# Designing a minibinder against TraK

A tyrosine on a loop, with a proline beside it, is the most distinctive residue of this site on the conjugative transposon TraK protein from Flavobacteriaceae. Nearby strands add hydrophobic side chains, and a histidine and two arginines make up a polar patch. The binder is a helical protein of 65 residues. All structures and outcomes here are computed rather than measured, with each swap judged by how a structure prediction model rates the interface.

Target sequence: MLDNGQKLAAVRIDNPQRALDILCEGHLINFHELFFSLEPDLRFIKRNIEGKALYMVDHSGKRLYNRLLDQNYYEDVAKSDYSIEVEQDSIWIDYSAYPFAFRFMGKQKIRKNERTEYRNLVTSGFLLETKSTPNNLNGLKIIRFHVLENNDLQ

Starting binder: QTREENAAEIEELEEILIEAGGSREALTVVVEALLASDDITDDEVDEALDRLMRLFRIAVAEAAQ

Predicted starting complex, target first:
Amino acid sequence: MLDNGQKLAAVRIDNPQRALDILCEGHLINFHELFFSLEPDLRFIKRNIEGKALYMVDHSGKRLYNRLLDQNYYEDVAKSDYSIEVEQDSIWIDYSAYPFAFRFMGKQKIRKNERTEYRNLVTSGFLLETKSTPNNLNGLKIIRFHVLENNDLQ
Amino acid sequence: QTREENAAEIEELEEILIEAGGSREALTVVVEALLASDDITDDEVDEALDRLMRLFRIAVAEAAQ
Repeated sequence: MLDNGQKLAAVRIDNPQRALDILCEGHLINFHELFFSLEPDLRFIKRNIEGKALYMVDHSGKRLYNRLLDQNYYEDVAKSDYSIEVEQDSIWIDYSAYPFAFRFMGKQKIRKNERTEYRNLVTSGFLLETKSTPNNLNGLKIIRFHVLENNDLQ
Repeated sequence: QTREENAAEIEELEEILIEAGGSREALTVVVEALLASDDITDDEVDEALDRLMRLFRIAVAEAAQ
């Protein structure tokens, strides 16, 4: 049985590698949206990250989250009434070795009242196959997560 | 736990992975055990992950001979 057997079987009628790529890219898109898209409401921010995103990543993601909490990053977003939306530009995944190395390239679109600013969002890490759970339906875990480019988050 | 006890725990995980001969399931099991430890520090986890991934690649290469 495949690691995500029922989902992969449904998608891989013609191409198992395409099914894996869709699952991996979807996991990365969902993680980045949950972790880096912020409404100016601390309760929503914490629910999305602590309740969802942190189940998709190892301690390296939790370490980043805790550092940003300690720096008042999320509190400043909430107080300033900013909103932040992630925009994906591209995702690269190396399937030639396991765990699968990835690079996410995108931007944070920051709305400040009537102004919009952008920050590059470039990240890296590896995708490890894990057991599917209700909190991690894809059965994937991000490990060795790093933000490579973003002036606010480094 | 002491650093020596943490190192011994990590060495046990490395031995399990080596004996598994390139099994992805074994890598998942040892990584999850490492991440579940309350006593191993973040820096020790980072170093152990790097070693486990290197050992896994070596085991895969040896199995392919």

The binder meets the target with its second and third helices. Each candidate is made from, and compared with, the best design so far, called the baseline.

## 1. D42Y/D46Q

Both swaps replace aspartates on the binder's third helix. D42 rests against target H59, while D46 hydrogen-bonds to H59 and forms salt bridges with target R63 and R144.

Predicted affinity falls sharply, and the starting design remains the baseline. The model cannot place this candidate reliably, so its contacts are unknown. Losing negative charge beside the arginines is a likely cause, though the added bulk of tyrosine could also contribute.

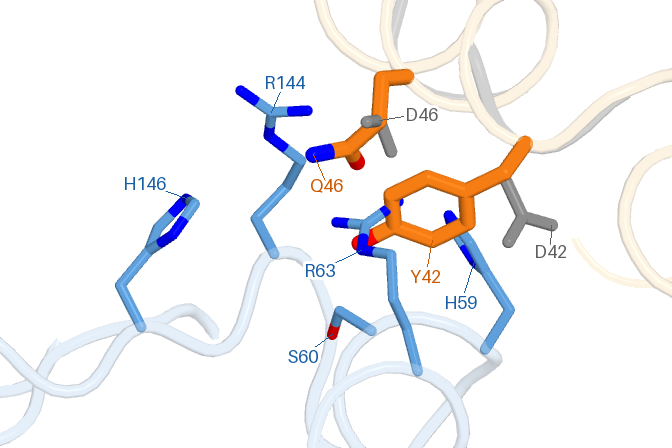
D42Y/D46Q laid onto the earlier design's pose near target H59, R63 and R144, with old side chains gray, new ones orange and target residues blue. Here and below, any dashes link polar atoms that lie close in one sampled model; the description keeps to bonds found in a majority of the models.

## 2. T28N

Binder T28, on the second helix, hydrogen-bonds to the backbone of target E129 and lies against T130.

The calculation favors the swap, and T28N is carried forward. Asparagine keeps the backbone bond to E129 and gives up T130, while gaining both a hydrogen bond and packing with target Y98. Its amide can donate and accept hydrogen bonds and reaches farther than threonine's hydroxyl, which probably lets it engage the tyrosine.

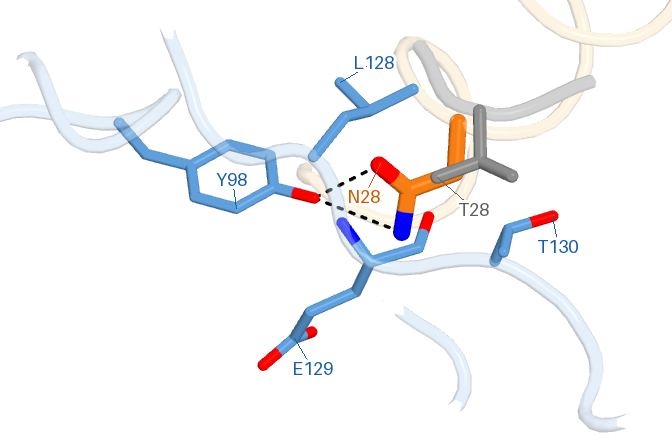
T28N with target Y98, L128, E129 and T130.

## 3. Q1R/V45K

Binder Q1, at the N-terminus, has no lasting contact with the target. V45, on the third helix, packs against target H59.

Predicted affinity increases, and both swaps join T28N in the baseline. R1 stays free of the target, and K45 lies against H59 as valine did, a contact that lysine's long aliphatic stem can supply. Binder D46 also regains its packing and salt bridge with target R144, which had lapsed in the previous baseline. Position 45 is the more plausible source of the gain because it is at the interface, but neither swap is tested alone.

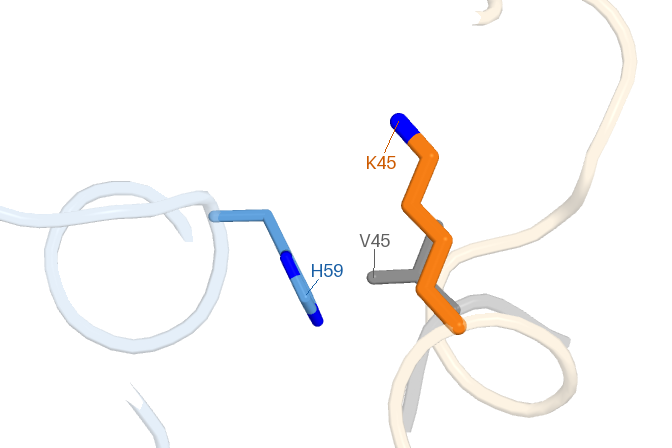
V45K beside target H59.

## 4. S23D/D39F

Binder S23 and D39 sit in loops, and neither touches the target consistently.

The calculation is essentially indifferent, so the baseline stays. The new side chains also make no stable contact, which probably explains why adding a charge at one position and an aromatic ring at the other matters so little.

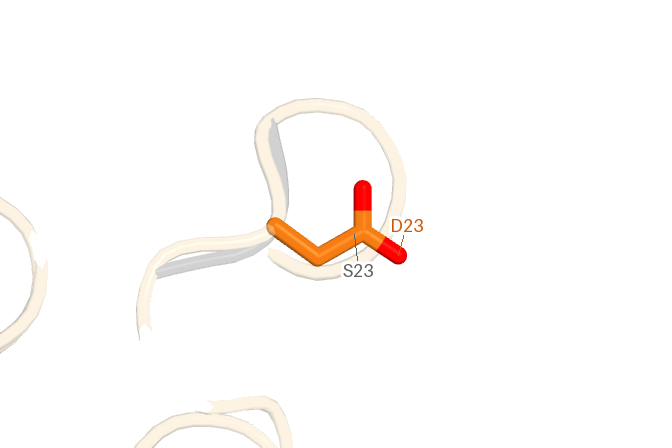
S23D, with no target residue near enough to draw.

## 5. R24Y/N28F

On the binder's second helix, R24 leans on target Y98, and N28 both packs against that tyrosine and hydrogen-bonds to it.

This pair is strongly disfavored by the calculation and is dropped. No dependable binding arrangement emerges. Phenylalanine cannot make the asparagine's hydrogen bond, and two new rings may crowd the space around Y98, but the share of each swap is unknown.

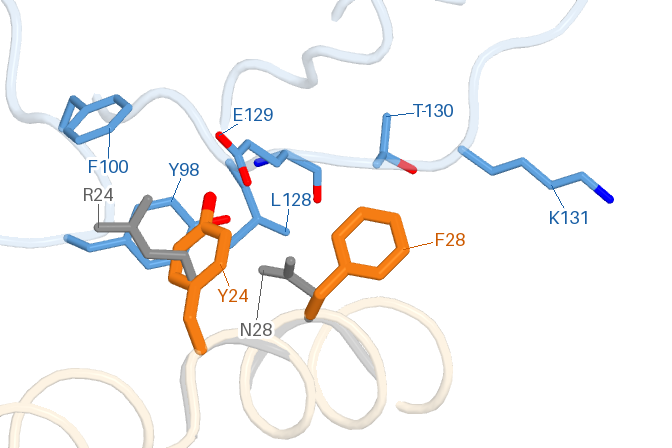
R24Y/N28F laid onto the earlier design's pose near target Y98, L128, E129 and T130.

## 6. D46H/F56L

Binder D46 links target H59, R63 and R144. Farther along the third helix, F56 packs against target Y98.

Predicted affinity decreases steeply, leaving the baseline as it is. The candidate's position on the target is too uncertain to read contacts from. Histidine cannot stand in for a carboxylate in salt bridges to arginine, so D46H is a natural suspect, although the smaller side chain at 56 is not ruled out.

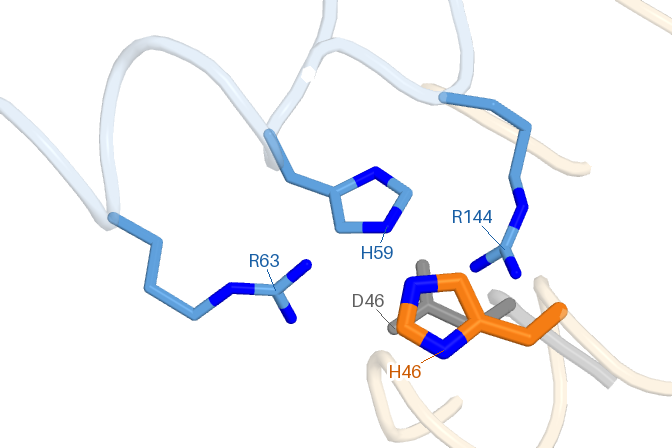
D46H laid onto the earlier design's pose near target H59, R63 and R144.

## 7. V31F/D46H

Binder V31, on the second helix, makes a hydrophobic contact with target L128. Its swap is paired with histidine in place of D46, the partner of target H59, R63 and R144.

The result is a large drop in predicted affinity, and neither swap is kept. Again the model finds no convincing placement. D46H has now fared badly with two different companions, which points toward position 46, but phenylalanine may also be too large to fit against L128.

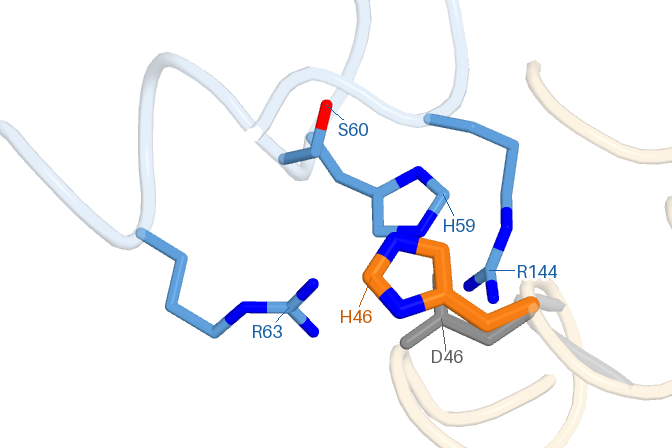
D46H laid onto the earlier design's pose beside target H59, S60, R63 and R144.

## 8. N28F/L49S

Binder N28 holds target Y98 by a hydrogen bond and packing. L49, on the third helix, covers target I143 and R144.

The calculation heavily disfavors this candidate, and the baseline stands. F28 lies against target E129 and T130 instead of Y98, and S49 has no persistent contact. Binder D50 picks up packing with target R144, as does binder M53 with I143, without making up the loss. Both the lost hydrogen bond and the lost leucine surface could be costly. N28F appears in both this loss and candidate 5, but never alone.

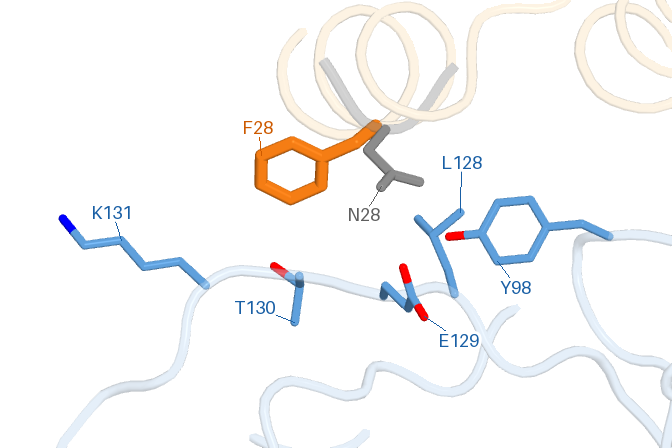
N28F with target Y98, L128, E129 and T130.

## 9. D38E

Binder D38 lies in the loop between the second and third helices, with no regular target partner.

Predicted affinity is about the same, and the swap is not retained. Glutamate keeps the charge and adds a methylene group, yet it finds no partner either, so little change is to be expected.

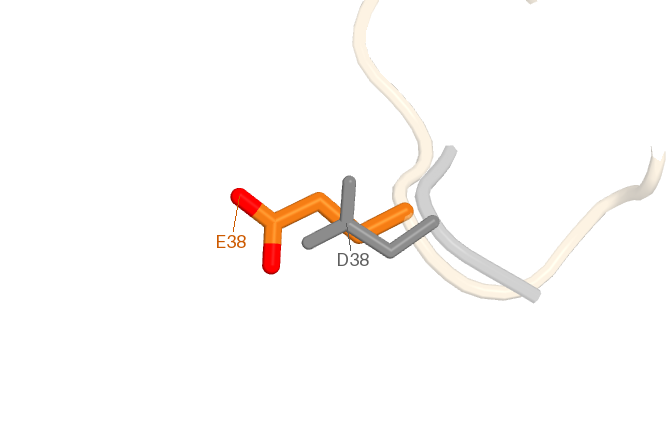
D38E, with no target residue within drawing distance.

## 10. E47G

Binder E47 follows D46 on the third helix but makes no sustained contact with the target.

The swap is neither favored nor disfavored, and the baseline is unchanged. G47 does not engage the target, while neighboring D46 loses its packing and salt bridge with target R144. That particular bridge therefore seems dispensable while the aspartate's other contacts remain, which also cautions against crediting it for the gain in candidate 3.

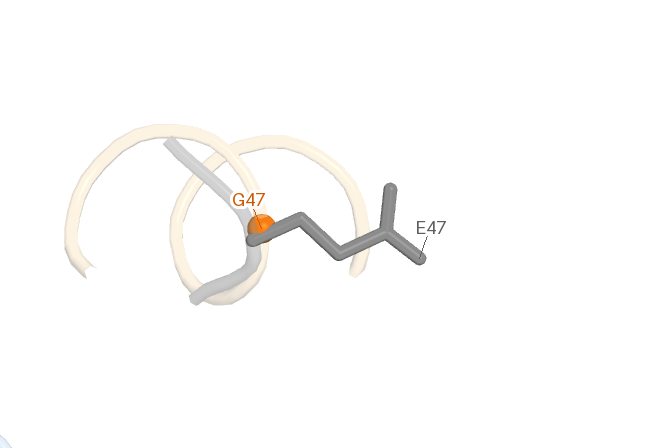
E47G, with no target residue close enough to show.

## 11. L27F

Binder L27, on the second helix, nestles against target Y98 and P99.

Predicted affinity holds roughly level, so leucine stays. Phenylalanine preserves both contacts and extends to target L128. The position evidently has room for a larger hydrophobic group, but the extra contact brings no clear computed benefit.

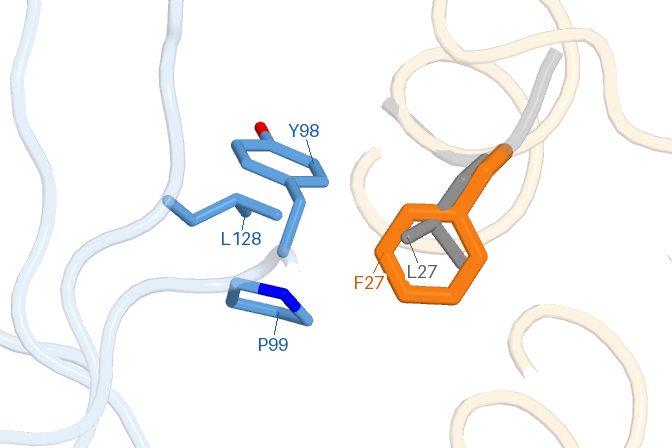
L27F with target Y98, P99 and L128.

## 12. D42G

Binder D42 sits one helical turn before D46 and rests against target H59.

The calculation sees little difference, and the swap is left behind. G42 hydrogen-bonds to H59 through its backbone, perhaps compensating for the missing side chain. The charge at 42 thus appears unnecessary, which shifts suspicion in candidate 1 toward D46Q or the size of the tyrosine.

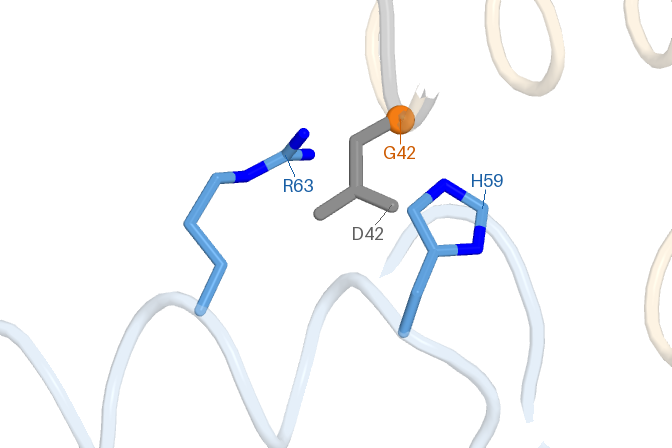
D42G near target H59 and R63.

## 13. F56N

The ring of binder F56, on the third helix, lies against target Y98.

There is no appreciable change in predicted affinity, and the baseline keeps phenylalanine. Asparagine only grazes Y98, so the ring's contact seems to add little, possibly because binder R24, L27 and N28 already surround the tyrosine. This makes D46H the likelier cause of the drop in candidate 6, though leucine at 56 is not tested alone.

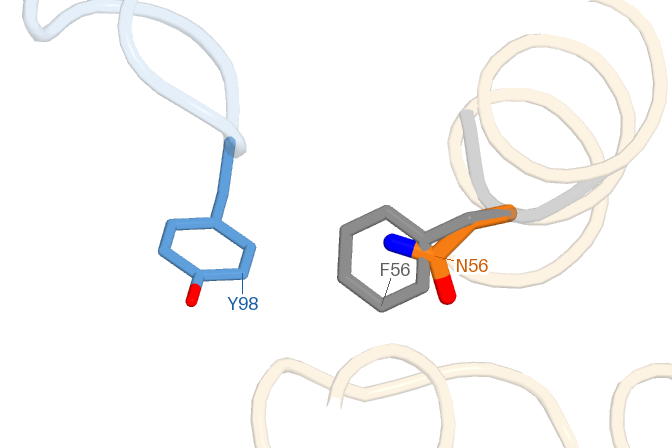
F56N beside target Y98.

## 14. V31G

Binder V31 packs against target L128 from the second helix.

This candidate comes out about even with the baseline and is not adopted. Glycine leaves only a faint contact with L128, suggesting that the valine's packing is a minor contribution. Tolerance of a smaller residue does not show whether the phenylalanine of candidate 7 would fit.

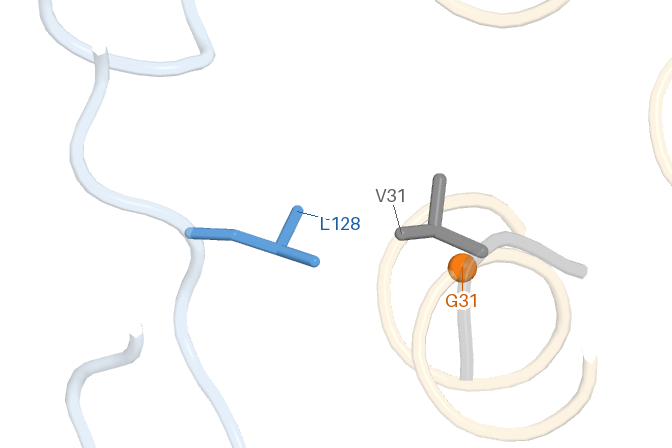
V31G beside target L128.

## 15. K45Q/D46N

Binder K45 lies against target H59, and the adjacent D46 hydrogen-bonds to H59 and pairs with target R63 and R144.

Predicted affinity decreases greatly, and both swaps are discarded. Q45 forms a hydrogen bond to H59, but N46 merely brushes R144 and keeps none of the aspartate's polar links. Asparagine has nearly the shape of aspartate without its charge, so charge looks like the missing ingredient, with the caveat that position 45 changes too.

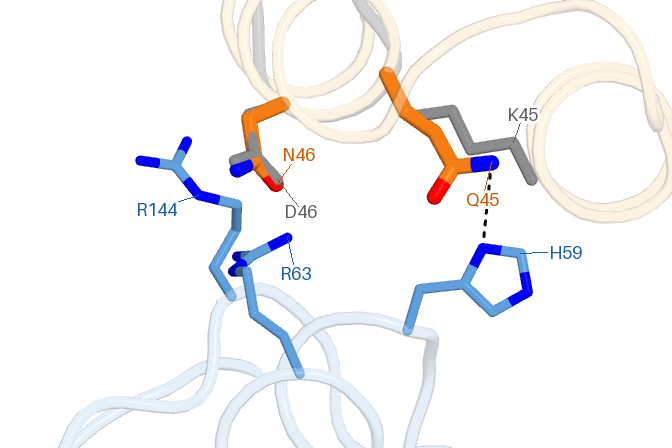
K45Q/D46N with target H59, R63 and R144.

## 16. D46M

Here binder D46, with its hydrogen bond to target H59 and salt bridges to R63 and R144, is the only residue replaced.

Methionine is strongly disfavored by the calculation, and aspartate stays. M46 packs against target S60 and R63 with no polar bonds. New salt bridges join binder D42 to target K62 and binder D43 to target R63, and binder M53 reaches R144, but these do not rescue the candidate. This swap isolates position 46. Together with the glutamine, histidine and asparagine candidates, it suggests that the basic patch needs a carboxylate at this particular spot.

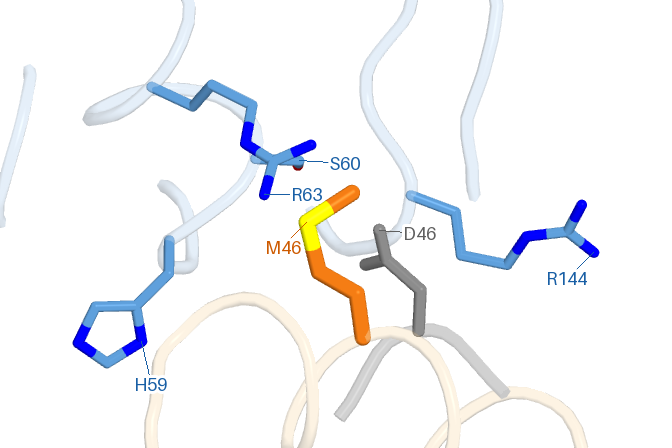
D46M with target H59, S60, R63 and R144.

## The resulting design

The best design is candidate 3, which carries Q1R/T28N/V45K. Its predicted affinity is far higher than that of the starting binder, and its interface is modelled with confidence.

Final binder: RTREENAAEIEELEEILIEAGGSREALNVVVEALLASDDITDDEKDEALDRLMRLFRIAVAEAAQ

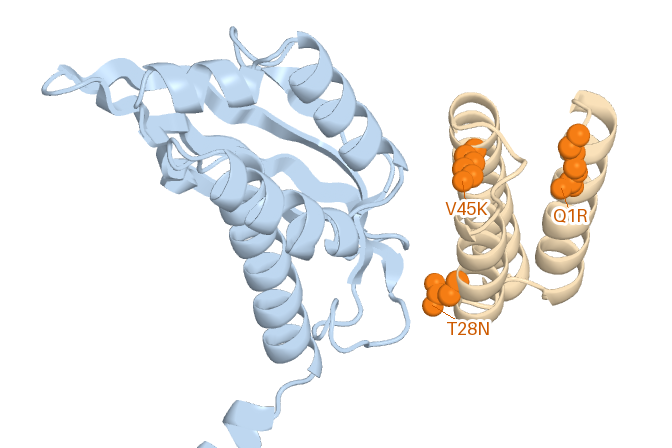
The whole final complex, with the target pale blue, the binder pale orange and the side chains that differ from the start as orange spheres.

## What TraK wants from a binder

Above all, the predictions favor aspartate at binder position 46, facing target H59, R63 and R144. Every candidate that replaces it loses heavily, and acidic residues nearby do not substitute. The other supported anchor is asparagine at 28, whose amide hydrogen-bonds to target Y98. Lysine at 45, against target H59, is worth keeping, although its benefit is seen only together with Q1R.

Between these anchors, the modelled interface uses hydrophobic side chains: leucine or phenylalanine at binder 27 against target Y98 and P99, L49 against target I143 and R144, and M53 against target P99 and F126. Binder D50 adds a salt bridge to target R144. M53 and D50 are never varied, so their importance is untested. Positions 31, 42 and 56 each accept a smaller residue individually, and the swaps at 23, 38, 39 and 47 change little.

The calculation argues most firmly against removing the charge at 46. Phenylalanine at 28 and serine at 49 are also best avoided, as are aromatic rings at 24, 31 and 42, though each of these appears only in a disfavored pair.